Edits to a nanobody against a Kocuria DUF3263 domain-containing protein

Target, the DUF3263 domain-containing protein from Kocuria: MTTTTEEHPTALAGDAPDVLDEFERAMLDLEGQRFKYAGIKRDAITKLMVEHGYRDHSPDIRFYQILNTLIERPAAWEYAPALMKRLAEKRSL

Starting nanobody and first template, numbered sequentially rather than by an antibody scheme: QVQLVESGGGLVQAGGSLRLSCAASGFTKRPFLMAWYRQAPGKEREWVAAIYILSGEIKYADSVKGRFTISRDNAKNTVYLQMNSLKPEDTAVYYCYVFGEEEYWGQGTQVTVSA

Structure prediction before any mutation:
């Protein structure tokens, strides 16, 4: 399940450039968090996005646009495997 | 069953060019990442180039930037590695890699660059 062949590196082995930055990890942490009210989650998303220079009219839309690309990153699957599985399932038709 | 078939390797003189191909078949879901790795004799396998399918982002290892180009044929589910200005240090077995919830490896194609 987590085991690859003995001779092959995982997708993150060696000097691979596929490393989550602080922003990407914060996005995953926020999405994996439970919020009592949707407004609280939206405010947290907005704060995170603005802090990282995203001043779009709809920072929550931009958040989900970026978040949904993380399923293509092996590093995201190592960091938050359950979340990544749920996101990948939502994108399947 | 997923199959990855590399081709295009061979012997070339330093300064020359080669184009590697990887034909991917048997996928039931869209892959997320297609990449090339290489392994020289006595060394660990190292990442070379990647294309992220959903975003379209492309990344290269520093050692090959400006010399190698990864590209993809959307219609054929095929990924390519154009290798220019080849050096003897590029001599290795080149492996196709695909990630789509699971990872898959090709059998490899030998590239030998002579002085």
């Amino acid at each position: 399940m987590t085991t690859t062949t003995e001779e092959h590196p995982t997708a993150l082995a060696g000097d691979a450039p596929d490393v989550l930055d602080e922003f990407e990890r914060a996005m995953l942490d926020l999405e994996g968090q439970r919020f009592k009210y949707a407004g609280i989650k939206r405010d947290a998303i907005t704060k995170l996005m603005v802090e990282h220079g995203y001043r779009d009219h709809s920072p929550d839309i931009r958040f989900y646009q970026i978040l949904n690309t993380l399923i293509e990153r092996p590093a995201a699957w190592e960091y938050a495997p359950a979340l990544m599985k749920r996101l990948a399932e939502k994108r399947s038709l | 069953q997923v199959q990855l078939v590399e081709s295009g390797g061979g012997l070339v003189q330093a300064g020359g060019s080669l184009r590697l191909s990887c034909a991917a078949s048997g996928f039931t879901k869209r892959p997320f990442l297609m990449a090339w790795y290489r392994q020289a004799p006595g060394k660990e396998r190292e990442w070379v180039a990647a294309i992220y399918i959903l975003s379209g982002e492309i990344k290269y290892a520093d050692s090959v930037k400006g010399r190698f180009t990864i590209s993809r044929d959307n219609a054929k589910n095929t990924v390519y590695l154009q290798m220019n200005s080849l050096k003897p240090e590029d001599t290795a077995v080149y492996y196709c890699y695909v990630f789509g919830e699971e990872e898959y490896w090709g059998q490899g194609t030998q590239v030998t660059v002579s002085a």

All structures and effects on binding reported here were computed, and none was measured.

Trial 1. I53L+F99Y altered Ile53 in CDR2, which grazed target Glu72, and Phe99 in CDR3, which lay against target Pro74 and Trp77. Grafting the pair onto the template loosened its predicted grip. The variant could not be placed reliably and was dropped. A hydroxyl added at a nonpolar contact may have been costly, although the edits were not separated.

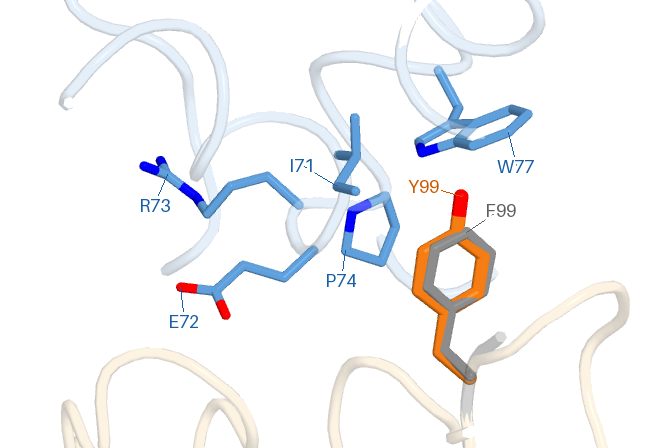
F99Y overlaid on the template pose near target Pro74 and Trp77, with the old side chain gray, the new one orange and target residues blue. The close-ups each come from a single predicted structure, whose polar contacts are dashed; some don't hold up in repeat predictions, and the text doesn't count them.

Trial 2. In E57I+K59W+E103H, Glu57 (CDR2) had no lasting contact, Lys59 (CDR2) sat near the like-charged target Arg73, and Glu103 (CDR3) brushed target Thr10 and Ala11. The combination was strongly favorable for predicted binding and became the template. The pose shifted, bringing Trp59 against target Ala16 and Pro17, and binder Tyr52 against that same proline. Ile57 remained free, and His103 only grazed target Pro74. Replacing charge repulsion with nonpolar contact plausibly helped, but no edit was isolated.

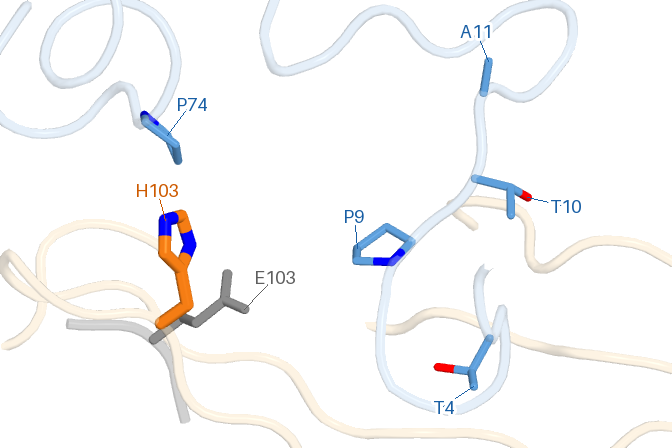
E103H with target Thr10, Ala11 and Pro74.

Trial 3. K29T+L54E changed Lys29 in CDR1, in marginal contact with target Ser92, and Leu54, which rested on target Ile71 and Glu72 and made a backbone hydrogen bond to the latter. Binding was expected to decrease sharply, and the template was kept. No dependable pose emerged, perhaps because Glu54 brought a negative charge beside target Glu72.

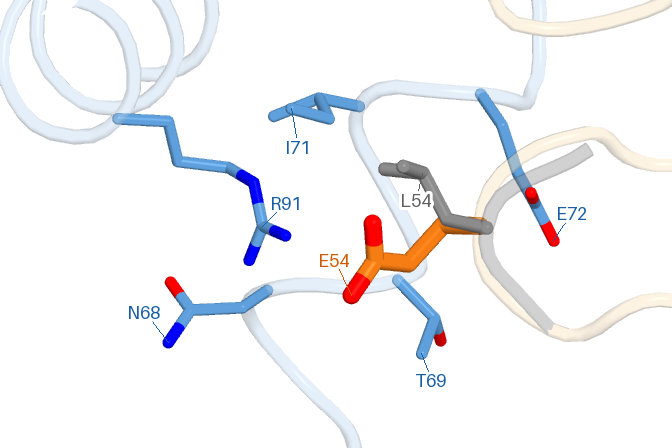
L54E overlaid on the template pose near target Ile71 and Glu72.

Trial 4. F32S+L33R+Y52Q replaced Phe32 (CDR1), which contacted target Ile71, Glu72 and Trp77, and Leu33 (CDR1), which contacted target Pro74. Tyr52 (CDR2) had lain against target Pro17, Glu72 and Arg73 and hydrogen-bonded to the Pro17 backbone. The prediction classed the variant as strongly affinity-reducing, and it was discarded. Its position was unresolved; making three packing residues polar probably removed too much hydrophobic surface.

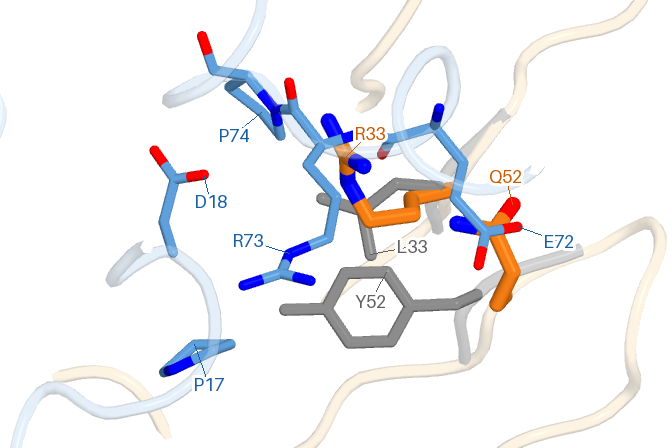
L33R and Y52Q overlaid on the template pose near target Pro17, Glu72, Arg73 and Pro74.

Trial 5. Y52D+F99L exchanged Tyr52, with its contacts to target Pro17, Glu72 and Arg73, and Phe99, now touching target Glu72, Pro74 and Trp77. The edits greatly weakened predicted affinity and were not kept. No reliable complex was obtained. Asp52 may have repelled target Glu72, while leucine lacked the flat ring that had met target Trp77.

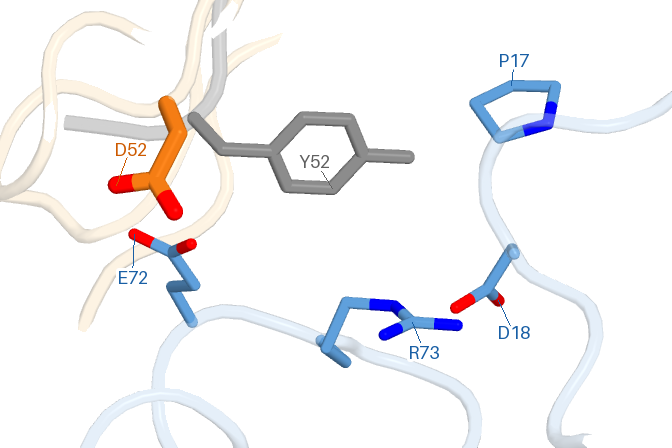
Y52D overlaid on the template pose near target Pro17, Asp18, Glu72 and Arg73.

Trial 6. S55I+I57E+F99L altered Ser55 (CDR2), which hydrogen-bonded to target Glu72 through both backbone and side chain, the uncontacted Ile57, and Phe99 beside target Pro74 and Trp77. Adding them loosened the modelled grip substantially, so the template stood. The pose was uncertain. Isoleucine could not supply the serine's hydroxyl bond, though either accompanying edit may also have contributed.

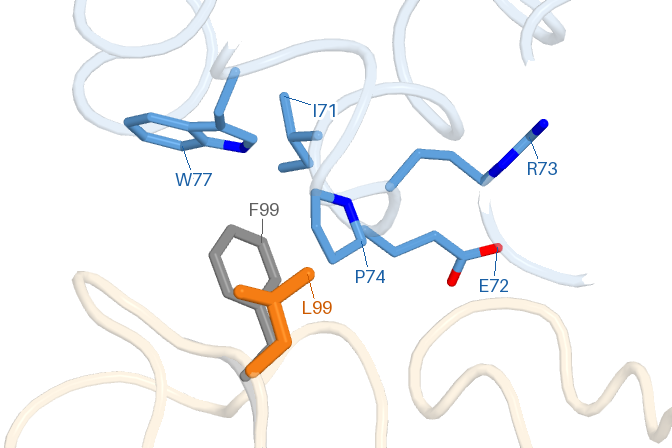
F99L overlaid on the template pose near target Glu72, Pro74 and Trp77.

Trial 7. L54S+Y97K replaced Leu54, against target Ile71 and Glu72, and Tyr97 (CDR3), which lightly touched target Pro74. The pair was highly unfavorable for predicted binding and was rejected. The variant found no settled position. Serine probably offered too little nonpolar surface, and lysine may have placed a charge near the proline.

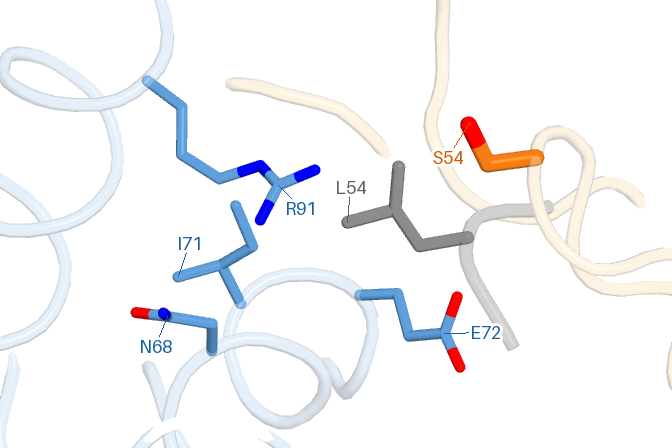
L54S overlaid on the template pose near target Ile71 and Glu72.

Trial 8. Y52P+L54I changed two CDR2 residues flanking target Glu72, with Tyr52 also reaching target Pro17 and Arg73, and Leu54 reaching target Ile71. Binding was expected to fall far below that of the template, which was retained. The complex was poorly defined. Proline and a beta-branched isoleucine may have distorted the loop whose backbone held target Glu72.

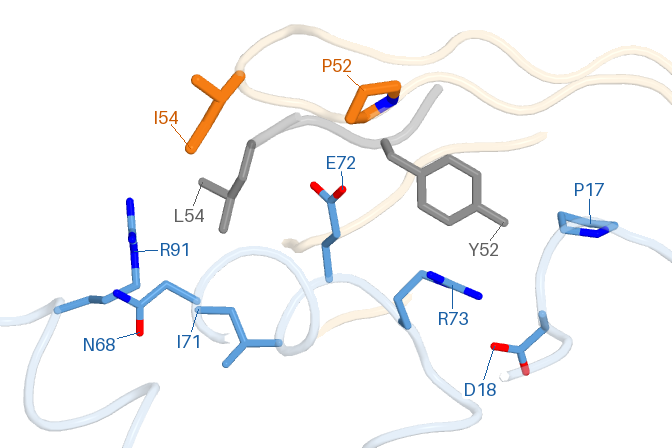
Y52P and L54I overlaid on the template pose near target Pro17, Ile71, Glu72 and Arg73.

Trial 9. L33V+E101I altered Leu33, next to target Pro74, and Glu101 (CDR3), which lay on target Trp77 and formed a salt bridge with target Lys85. The variant was computed to be markedly affinity-reducing and was set aside. It had no trustworthy pose. Loss of the salt bridge, a shorter side chain at 33, or both could have been responsible.

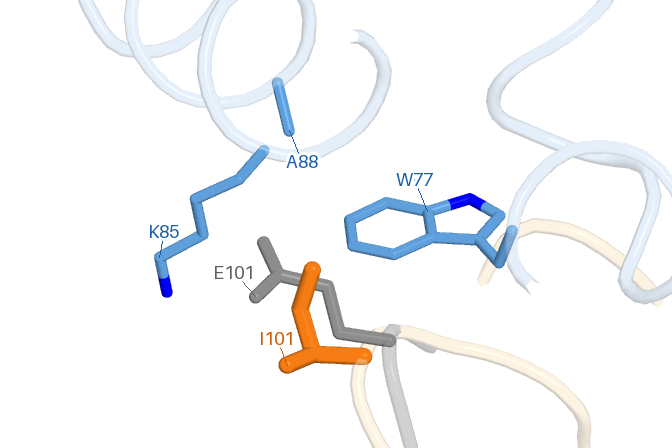
E101I overlaid on the template pose near target Trp77 and Lys85.

Trial 10. L33G+W59K+E102G replaced Leu33 at target Pro74, Trp59 at target Ala16 and Pro17, and Glu102 (CDR3), which had no steady partner. Predicted affinity weakened greatly, and the template was unchanged. No clear placement resulted. Lys59 presumably restored the repulsion with target Arg73, and two glycines may have made the loops too flexible.

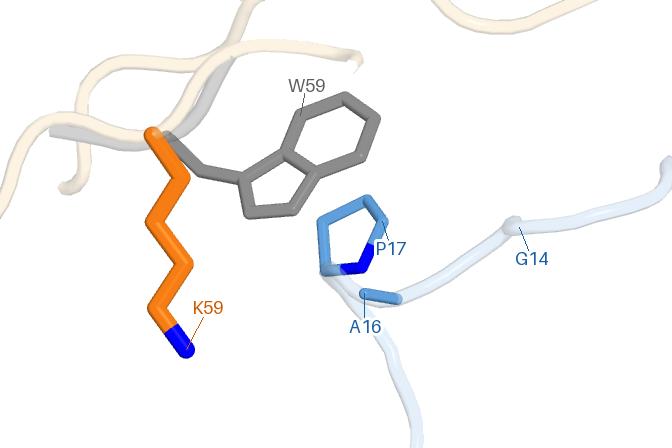
W59K overlaid on the template pose near target Ala16 and Pro17.

Trial 11. Y52D+I53V changed Tyr52, which spanned target Pro17, Glu72 and Arg73, and Ile53, which grazed target Glu72. Grafting them on loosened the predicted grip severely, and neither was kept. The pose was unreliable. With only a conservative edit alongside it, an aspartate near target Glu72 and Asp18 was the likelier cause.

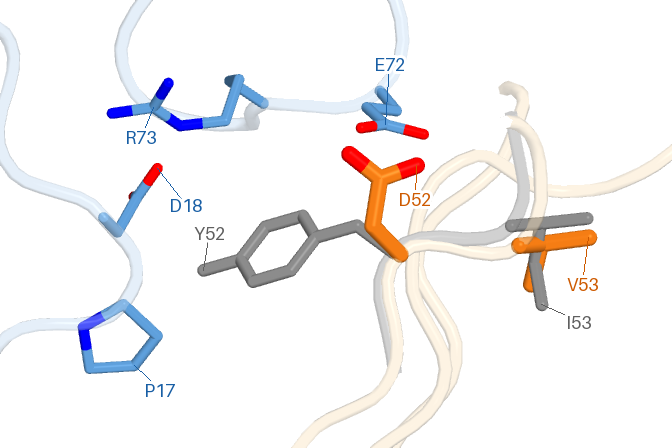
Y52D and I53V overlaid on the template pose near target Pro17, Asp18, Glu72 and Arg73.

Trial 12. W59V+G100R exchanged Trp59, against target Ala16 and Pro17, and Gly100 (CDR3), which made no lasting contact. The pair was favorable for predicted binding and became the template. Neither new residue touched the target steadily. The pose shifted, and binder Tyr52, Leu54 and Phe99 lost contact with target Pro17, Ile71 and Glu72, respectively. The contacts did not explain the gain.

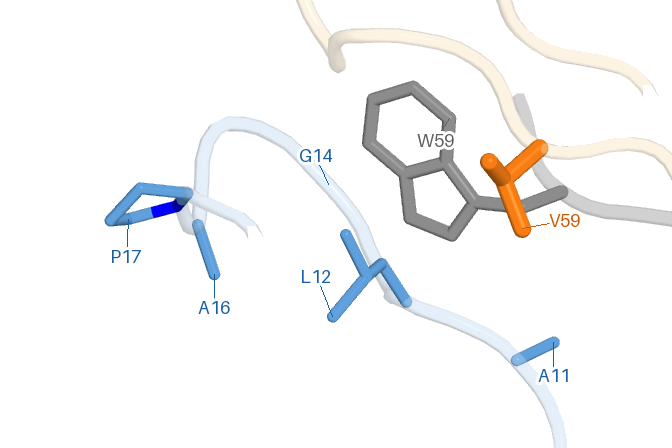
W59V with target Ala16 and Pro17.

Trial 13. A50P+Y52T+E102G altered Ala50 (CDR2) and Glu102, neither in steady contact, and Tyr52, now against target Glu72 and Arg73. Binding was expected to decrease steeply, so the template was kept. The variant could not be positioned with confidence. Removing the ring at 52 while position 59 held only valine may have left too little contact surface; Gly102 was another possible cause.

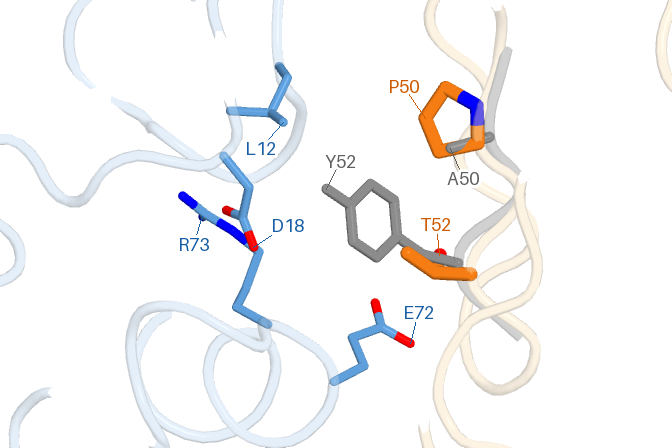
Y52T and A50P overlaid on the template pose near target Glu72 and Arg73.

Trial 14. I53N+S55D replaced Ile53, whose backbone now hydrogen-bonded to target Glu72, and Ser55, which bonded to it through backbone and side chain. The prediction was strongly affinity-reducing, and the edits were dropped. No credible pose was found. Asp55 would have set a carboxylate against another in place of a hydrogen-bond donor, a likely penalty.

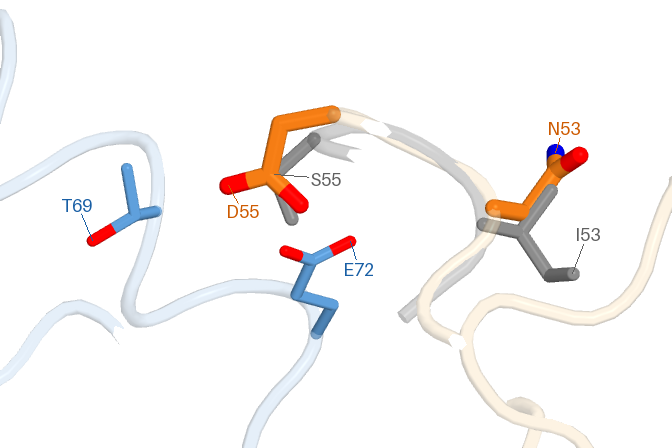
S55D and I53N overlaid on the template pose near target Thr69 and Glu72.

Trial 15. L33I+Y52D changed Leu33, on target Pro74, and Tyr52, on target Glu72 and Arg73. The pair weakened modelled affinity greatly and was not carried forward. The complex again remained undefined. Asp52 had now fared badly with three different partner edits, consistent with repulsion by target Glu72.

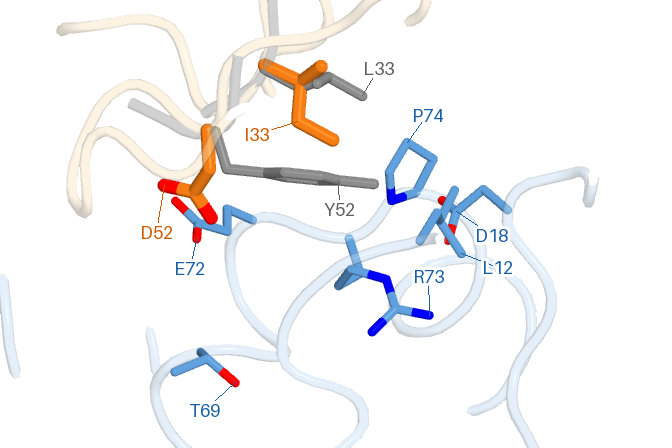
Y52D and L33I overlaid on the template pose near target Glu72, Arg73 and Pro74.

Trial 16. A50P+Y52T+V59W altered Ala50 and Val59, neither in steady contact, and Tyr52, against target Glu72 and Arg73. Adding them improved the predicted grip, and the variant became the template. In a shifted pose, Pro50 met target Pro17, Thr52 met target Glu72, and Trp59 covered target Ala16, Pro17 and Arg73. Binder Leu54 and Ile57 gained contact with target Glu72 and Thr69, respectively, while binder Leu33 left target Pro74. Tryptophan may have taken over surface vacated by the tyrosine. This would account for the contrast with trial 13, although that variant also carried E102G.

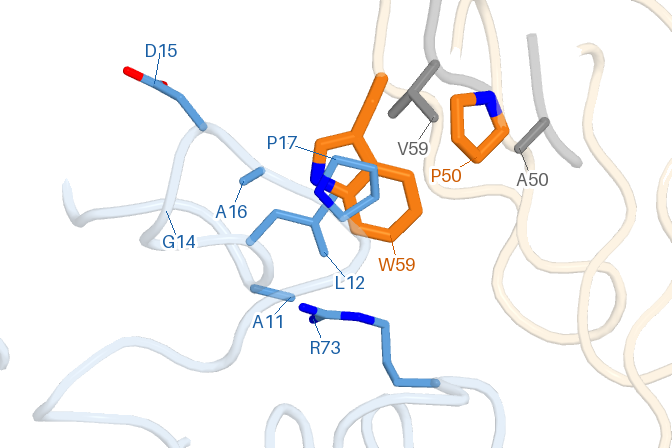
V59W and A50P with target Ala16, Pro17 and Arg73.

The trial 16 variant was the best overall, carrying A50P+Y52T+E57I+K59W+G100R+E103H. Its predicted binding was far better than that of the starting nanobody, and its interface was modelled with confidence.

Final sequence: QVQLVESGGGLVQAGGSLRLSCAASGFTKRPFLMAWYRQAPGKEREWVAPITILSGIIWYADSVKGRFTISRDNAKNTVYLQMNSLKPEDTAVYYCYVFREEHYWGQGTQVTVSA

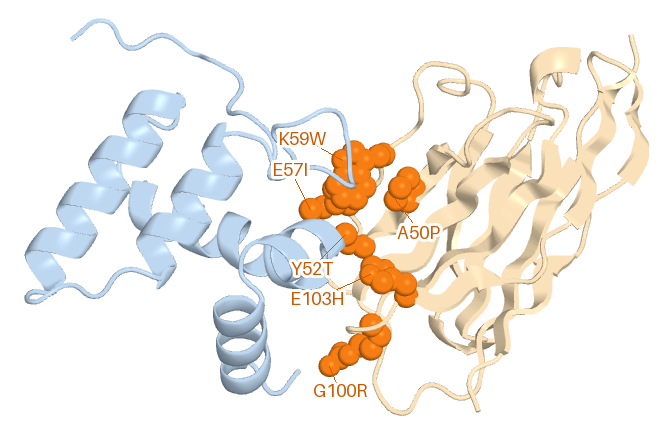
The final complex, with the target pale blue, the binder pale orange and side chains that differ from the start as orange spheres.

The predictions favored a binder that held target Glu72 with the backbone of CDR2 residues 53 to 55 and the hydroxyl of Ser55, with nonpolar surface on either side. On one side, binder Phe32 met target Ile71, Trp77 and Leu93, Leu54 also reached that leucine, and Tyr97 and Phe99 covered target Pro74. Binder Phe99 and Glu101 lay against target Trp77, and Arg100 hydrogen-bonded to the target Leu93 backbone. On the other side, binder Trp47, Pro50 and Trp59 gathered around target Pro17, and Ile57 met target Leu12 and Thr69.

Position 59 was best uncharged, and the favored designs had an aromatic ring at either 52 or 59, or at both. The predictions argued against acidic residues at 52, 54 and 55, near target Glu72, and against lysine at 59, near target Arg73. Every variant that replaced binder Phe32, Leu33, Ile53, Leu54, Ser55, Phe99 or Glu101 fared worse, even with conservative substitutions. Because edits always came in groups, these preferences remained inferences.